Designing a minibinder for a glyoxalase-family protein

A lone phenylalanine sits among the isoleucines and histidines of this binding site, on a stretch of beta strands accompanied by several charged side chains. The target is a glyoxalase/fosfomycin resistance/dioxygenase domain-containing protein from Gammaproteobacteria, and the binder is a 67-residue minibinder. All structures and outcomes here are computed predictions, with no experimental check.

Target sequence: MTEDPRPSFAIGHMRLAVEDVPAAYGFFVRHGMRGILERDAFAILELRGGTHLILNEAEIPIPNGERAPFDLMVDDIDETHRRFVEDGVEATTIERGNIHDSFSVKGPSGYSIPINSSHVAGVV

Starting binder: HRKYSREELEELRRDVVAALRRVAEYPDSEGMVRDLADIIVAEVGDAEFERRLREDVAEILEAMERR

Folding the sequences together gives this model.
């Protein structure tokens, strides 16, 4: 048996409560997630690596600027930023760091969604 | 959560089966098919829907095994 040095856990599912499930589904599909199933009350999207984002109807209004409980890692932060801006999505300026570059976008229901350059090499 | 008519559940089940068949085209995706089915069953919350969907999922998984 070969010892696997990776940590024991991976994220399998993320959940996000949103005010308009079809609108949020469309946003995530347009910007790079794979659509699995869309309904009025819930939806399922897929991220790289076979993880899934589950959207449910919010029970109370989402405060504008509420931070999403996850960030999205992308291969090309400059191209990603350009595409969001070209699509009319409100995006902060890119902050350049030692570990990664980052910005945030205004997403569905007014969430602030952090976007980070990849901090890993190779296939993930 | 949302309540569904019998007609809505049948339409949903057909759409779910189609989605799961697309996922089944991924290599080594049997676990993902089972996982997505469990998520959807929990969201729908209807016993007859679950029973019918489980039958469809078993058929999908059997077909995947024979590939």
């Amino acid at each position: 048996m070969t010892e696997d040095p990776r940590p024991s856990f991976a994220i399998g599912h993320m959940r996000l409560a949103v005010e308009d499930v079809p609108a949020a589904y469309g946003f995530f599909v347009r910007h790079g997630m794979r659509g699995i199933l869309e309904r009025d009350a819930f939806a399922i999207l897929e991220l790289r690596g076979g993880t899934h984002l589950i959207l449910n109807e919010a029970e109370i209004p989402i405060p504008n600027g509420e931070r999403a409980p996850f960030d999205l890692m992308v291969d090309d932060i400059d191209e990603t930023h350009r595409r969001f801006v070209e699509d009319g999505v409100e995006a902060t300026t890119i902050e350049r760091g030692n570990i990664h570059d980052s910005f945030s976008v205004k997403g569905p229901s007014g969430y602030s969604i952090p976007i980070n350059s990849s901090h890993v090499a190779g296939v993930v | 959560h949302r309540k569904y008519s019998r007609e809505e559940l049948e339409e949903l089940r057909r759409d779910v089966v189609a989605a799961l068949r697309r996922v089944a085209e991924y290599p080594d995706s049997e676990g993902m098919v089972r996982d997505l089915a469990d998520i959807i069953v929990a969201e729908v919350g209807d016993a007859e829907f679950e029973r019918r969907l489980r039958e469809d999922v078993a058929e999908i998984l059997e077909a995947m095994e024979r590939r």

The binder's second helix supplies most of the starting interface. Its M32, L36, I39, I40 and V44 cover a surface made of target H13, L37, F42 (that phenylalanine), I44, G50, H52 and I54. On the same helix, D35 hydrogen bonds to target H13, and E43 reaches target R15 and N56. The first helix sets L12 and D15 against target R39, and V16 against target L37. From the binder's loops, R2 pairs with target E57 and Y26 lies on target R34 and E46.

Each step is built on and compared with the reference, meaning the best design so far. Changes always refer to binder residues.

Step 1 combines L36->I and E43->V in the second helix, and the modelled interaction gets weaker. In the reference, L36 rests on target I44 and H52, while E43 forms a salt bridge with target R15, hydrogen bonds to N56 and leans on F42. Valine cannot make those polar contacts, and both new residues are beta-branched, which helices tend to dislike. The variant has no reliable placement on the target, so either change could be responsible. Neither is kept.

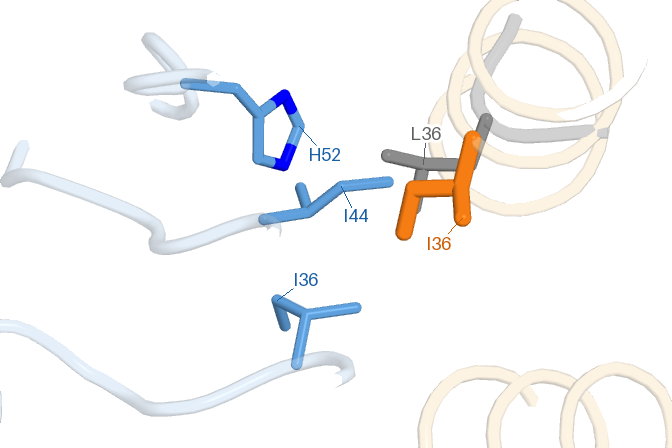
L36->I beside target I36, I44 and H52, with the old side chain in gray, the new one in orange and target residues in blue. Dashes in these pictures mark polar contacts in a single prediction; only those that persist from model to model count as bonds in the text.

Step 2 makes the single change D15->N in the first helix, which is predicted to be very damaging. D15 lies against target R39 and forms a salt bridge with it. Asparagine has nearly the same shape but no charge, and with it the binder's position becomes uncertain. That points to the negative charge as the important feature, and D15 stays.

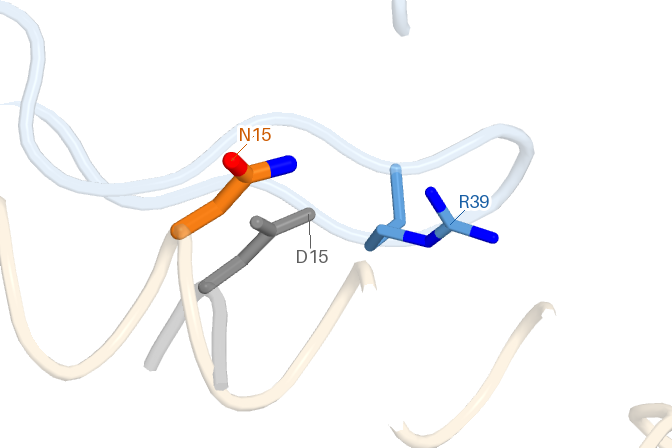
D15->N next to target R39.

Step 3 tries I40->K in the second helix and comes out far behind in the prediction. I40 sits among target L37, F42 and I44, all hydrophobic. Lysine would bring a charge into that patch with nothing to pair with, which probably explains why no dependable bound arrangement emerges. The reference keeps its isoleucine.

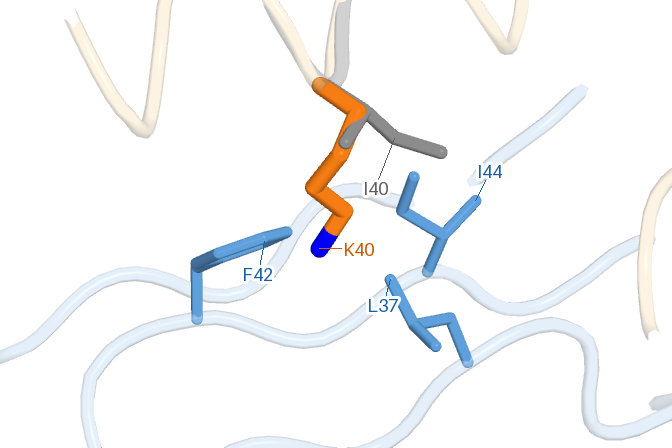
I40->K with target L37, F42 and I44, the variant laid onto the earlier design's pose.

In step 4, D15->N is paired with M32->L, and the predicted effect is strongly negative. M32 normally covers target G50 and H52, but the variant cannot be placed well enough to say what leucine does there. Removing the charge that faces target R39 was already very costly alone, so this says little about position 32. Both changes are dropped.

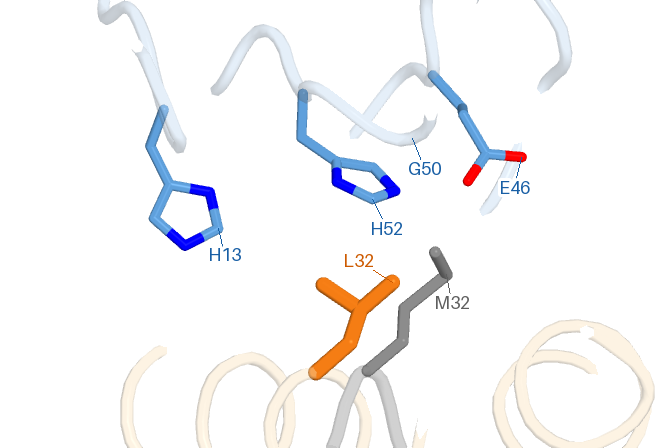
M32->L among target H13, E46, G50 and H52.

With Y26->I and D35->Y in step 5, the design comes out behind in the prediction. Y26 lies on target R34 and E46 and hydrogen bonds to R34, which an isoleucine side chain cannot do. At position 35, a bulky ring replaces the small acid bonded to target H13. The new contacts are too uncertain to read and the two effects cannot be separated, so the starting design remains the reference.

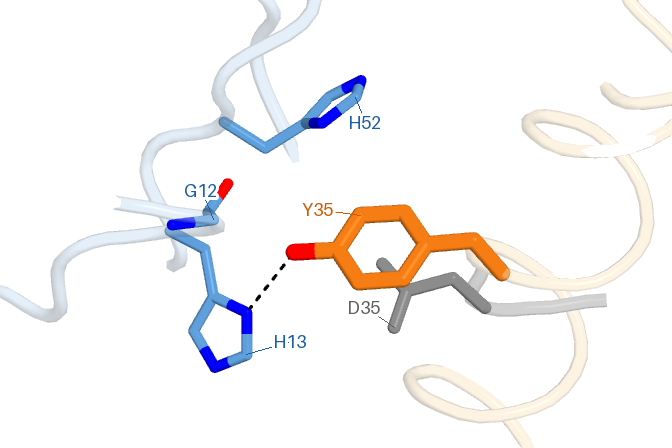
D35->Y near target G12, H13 and H52.

Step 6 introduces Y26->R and M32->E, and the modelled interaction gets stronger. R26 gives up the tyrosine's hydrogen bond to target R34 and forms a salt bridge with target E46. E32 stays against target H52, as the methionine did, and adds a hydrogen bond to it. Binder L36 also gains contact with target I36, and binder I39 with target I44.

Each new residue has a like charge nearby: target R34 for R26, and target E46 for E32. Plausibly the new polar pairings outweigh that repulsion, though neither change can be credited alone. Both go into the new reference.

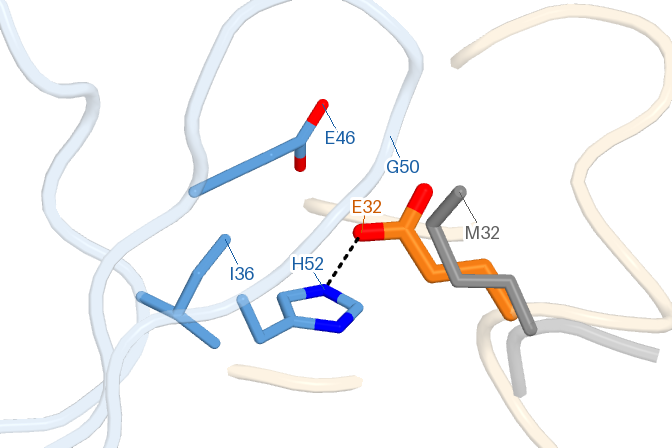
M32->E with target I36, E46, G50 and H52.

Step 7 tests E43->V by itself, and the predicted effect is negative. Valine still touches target F42, but the salt bridge to R15 and the hydrogen bond to N56 are gone. Hydrophobic contact alone seems insufficient here, whereas glutamate offers both a carbon stem for the ring and a charged tip for its polar neighbors. E43 is retained.

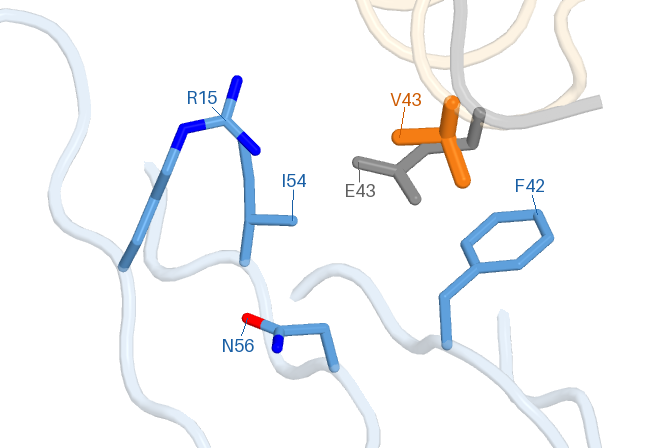
E43->V facing target R15, F42, I54 and N56.

Step 8 brings in R6->E, L12->I and R67->Q together and comes out ahead in the prediction. Position 6 in the first helix and position 67 at the chain's end make no lasting contact with the target before or after, and I12 rests on target R39 just as L12 did. The contacts do not explain the gain. The binder becomes more negative overall, which might suit a site with several arginines, but that is a guess. All three changes are carried forward.

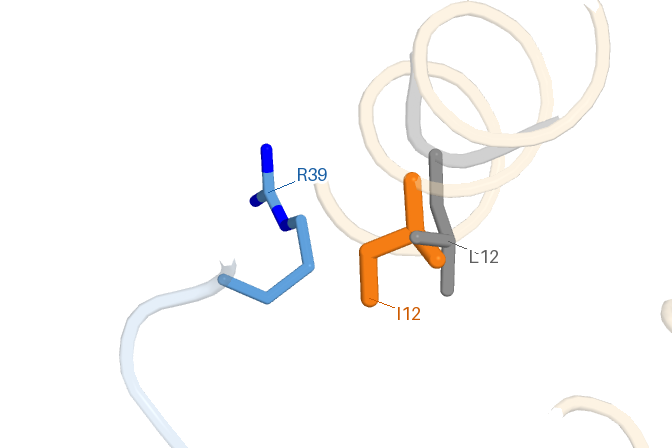
L12->I against target R39.

In step 9, V16->L and E32->Y make the modelled interaction much weaker. V16 sat against target L37, yet the larger leucine only grazes it. Y32 looks well accommodated, touching and hydrogen bonding to both target E46 and H52, where glutamate bonded only to H52. Elsewhere, target F42 loses binder V44 and picks up binder Y4 and I12, while binder E11 pairs with target R39. This suggests that the added bulk shifts how the helices sit, although either change could cause it. Both are discarded.

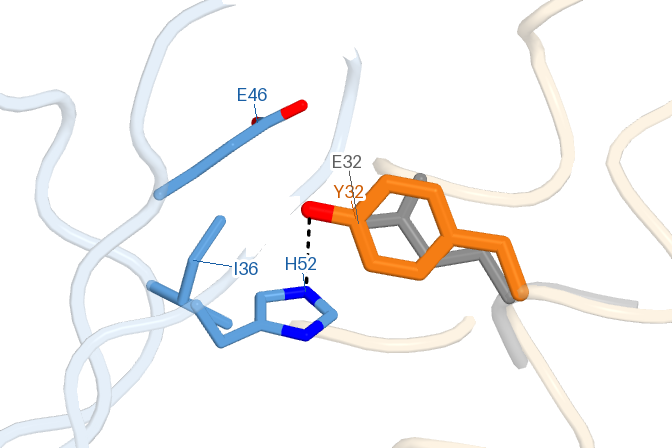
E32->Y beside target I36, E46 and H52.

Step 10, I12->Y, is predicted to be tolerated, finishing about level with the reference. Tyrosine lies against target R39 as isoleucine does, so this position appears to accept quite different shapes. Binder V23 gains contact with target I36, while binder R2, I39 and I40 lose their contacts with target A41, I44 and F42, respectively. With no clear advantage, I12 stays.

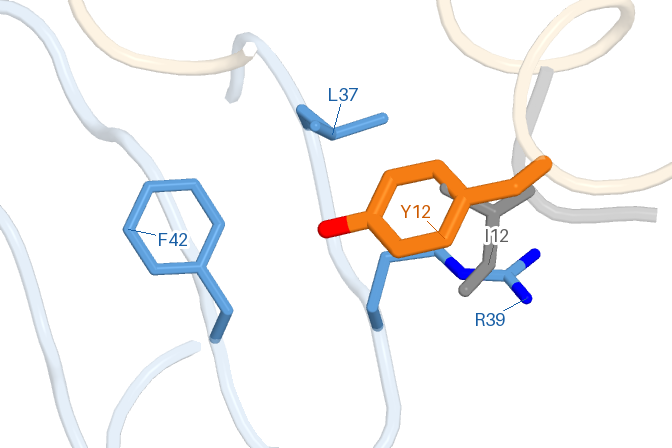
I12->Y with target L37, R39 and F42.

Step 11 swaps two arginines for aromatics, R2->Y and R22->F, and falls far behind in the prediction. R2, in the N-terminal loop, touches target A41 and forms a salt bridge with E57, while R22 in the first helix only brushes target I36. Neither aromatic finds a steady partner. The lost salt bridge is the likelier cause, though this pair does not isolate it, and both arginines remain.

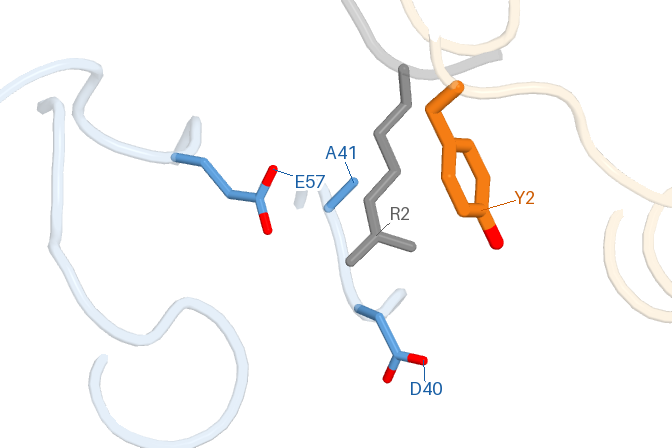
R2->Y near target D40, A41 and E57.

Step 12 makes the change V16->A, which is predicted to be advantageous. Alanine hardly reaches target L37, which valine contacted directly, but binder A19 now settles onto that leucine. Along the same helix, E11 gains a salt bridge to target R39 and D15 gains close packing against it. A reasonable reading is that a smaller side chain lets the first helix lie closer to the target. This design becomes the reference.

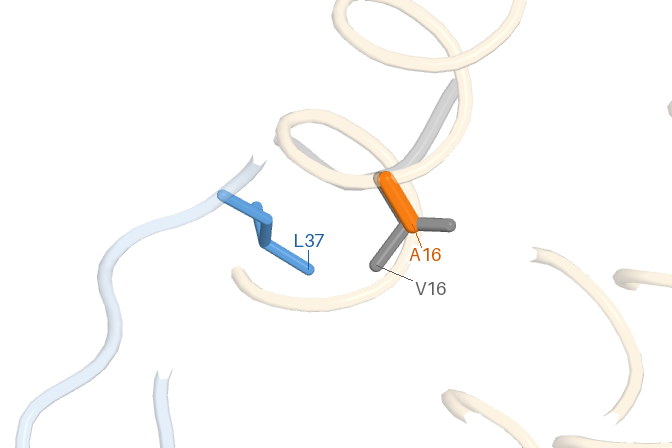
V16->A opposite target L37.

Step 13 combines R2->Y, Y4->L and D15->F, and the modelled interaction gets much weaker. Y4 only skims target A41 and F42, but R2 and D15 hold the salt bridges to target E57 and R39. Both charges disappear at once, and the complex has no trustworthy geometry. Given step 2, losing D15 could be enough to account for this. None of the changes is kept.

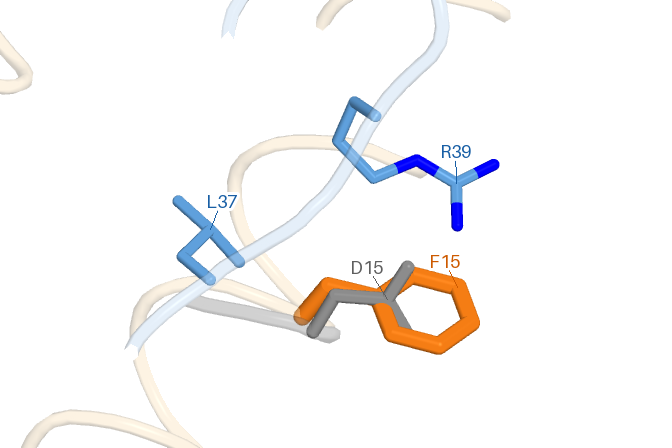
D15->F beside target L37 and R39.

For E43->H in step 14, the predicted effect is negative. Histidine keeps the contact with target F42 but loses those with R15, I54 and N56, and binder V44 comes off F42. New contacts elsewhere, including a hydrogen bond from binder R22 to the backbone of target I36, evidently do not compensate. As with valine, the likely problem is the missing carboxylate, so glutamate stays.

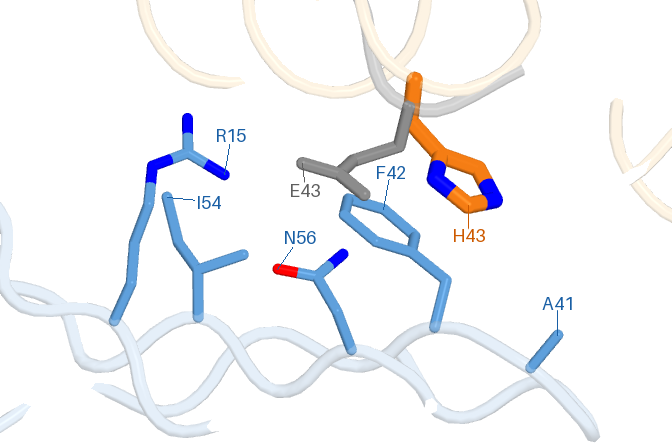
E43->H among target R15, A41, F42, I54 and N56.

Step 15 tries L36->F, and the prediction is essentially unchanged. Phenylalanine covers the same target residues as leucine (I36, I44 and H52), while binder E32 loses its hydrogen bond to H52. There seems to be room for a larger hydrophobic group here but no net reward for it. The reference keeps L36.

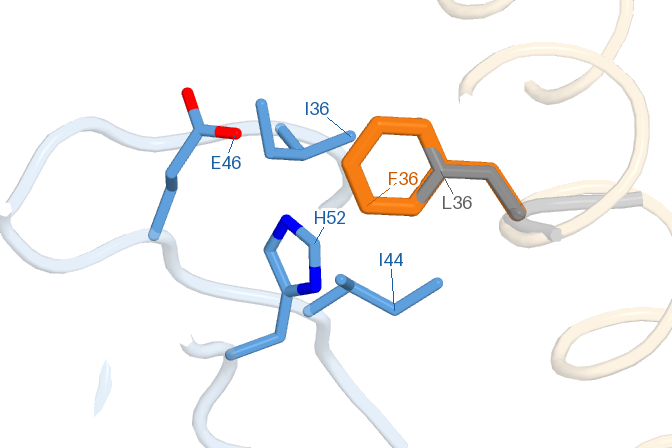
L36->F with target I36, I44, E46 and H52.

In step 16, A16->L is predicted to be very damaging. Leucine makes the direct contact with target L37 that alanine nearly lacks, but binder A19 loses its own contact with L37, and binder E43 parts from target I54. The larger side chain probably props the first helix away from the surface. That fits both alanine's advantage over valine and the result of step 9, which also had leucine here. A16 is retained.

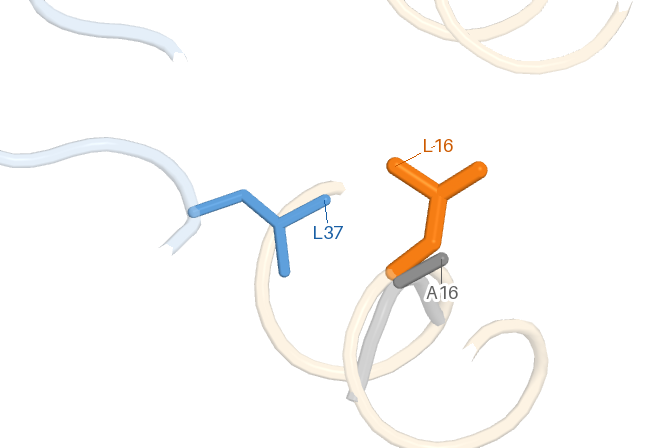
A16->L opposite target L37.

Step 17 pairs D35->Y with I40->L and comes out behind in the prediction. Y35 preserves the hydrogen bond to target H13, adds one to the backbone of G12, and lies against H13 and H52. L40 keeps target I44 but trades L37 for F42, and binder L36 loses its contact with I44. Disturbed hydrophobic packing may outweigh the tyrosine's new contacts, but Y35 also appeared in the setback of step 5 and could itself be the problem. Neither change is adopted.

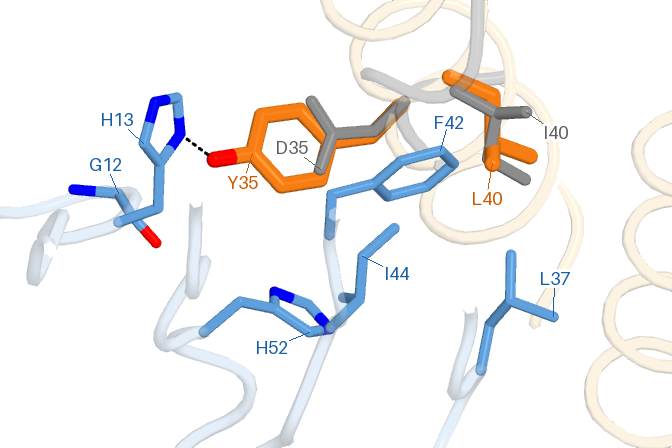
D35->Y and I40->L with target G12, H13, L37, F42, I44 and H52.

Step 18 makes A19->E and E43->D, and the predicted effect is strongly negative. The first puts a larger, charged residue where alanine rests on target L37. The second keeps the charge that faces target R15 and N56 but shortens its reach by one carbon. Either could hurt, and the binder's placement is too uncertain to tell which does. The reference stands.

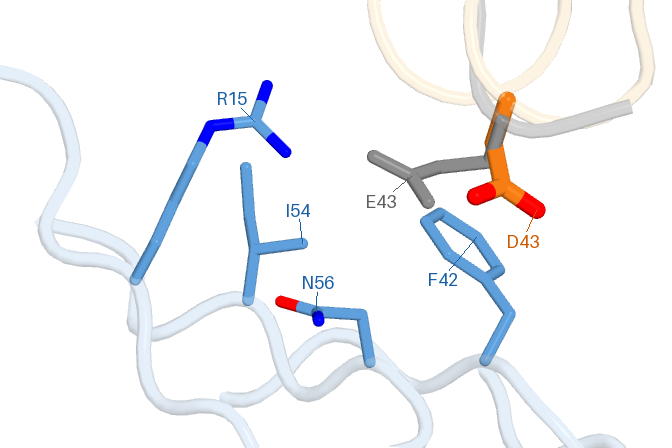
E43->D facing target R15, F42, I54 and N56.

The best design overall is the one from step 12, which carries R6->E, L12->I, V16->A, Y26->R, M32->E and R67->Q. It comes out far ahead of the starting binder in the prediction, and its interface is modelled with confidence.

Final binder: HRKYSEEELEEIRRDAVAALRRVAERPDSEGEVRDLADIIVAEVGDAEFERRLREDVAEILEAMERQ

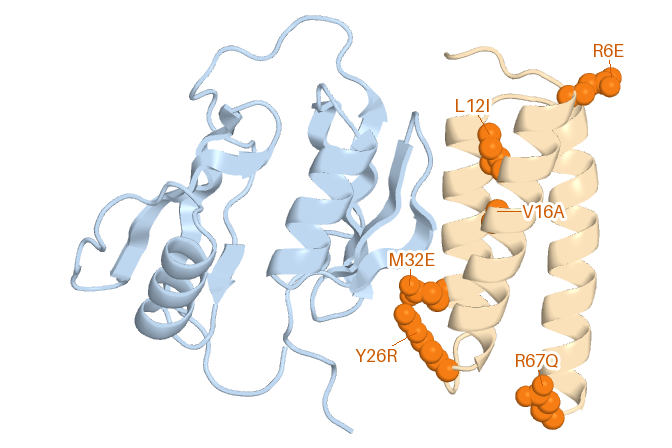
The whole final complex, with the target in pale blue, the binder in pale orange and the side chains that differ from the start as orange spheres.

For this target, the predictions favor a hydrophobic helix face, made of binder L36, I39, I40 and V44, over target I36, L37, F42, I44 and I54. Position 36 accepts phenylalanine as well as leucine, while position 40 does best with isoleucine among the residues tried. On the first helix they favor small residues opposite target L37, clearly so at position 16 and probably at 19. Position 12 is more permissive.

Around that core, the predictions favor matched charges. The best supported are D15 against target R39, joined by binder E11, and a glutamate at 43 reaching target R15 and N56. Binder R2 with target E57, R26 with target E46, E32 with target H52 and D35 with target H13 complete the modelled interface, though those positions were only changed alongside others. The things to avoid are removing the acids at 15 and 43, putting a charge in the hydrophobic patch, and adding bulk at 16, even when the larger side chain makes a contact of its own.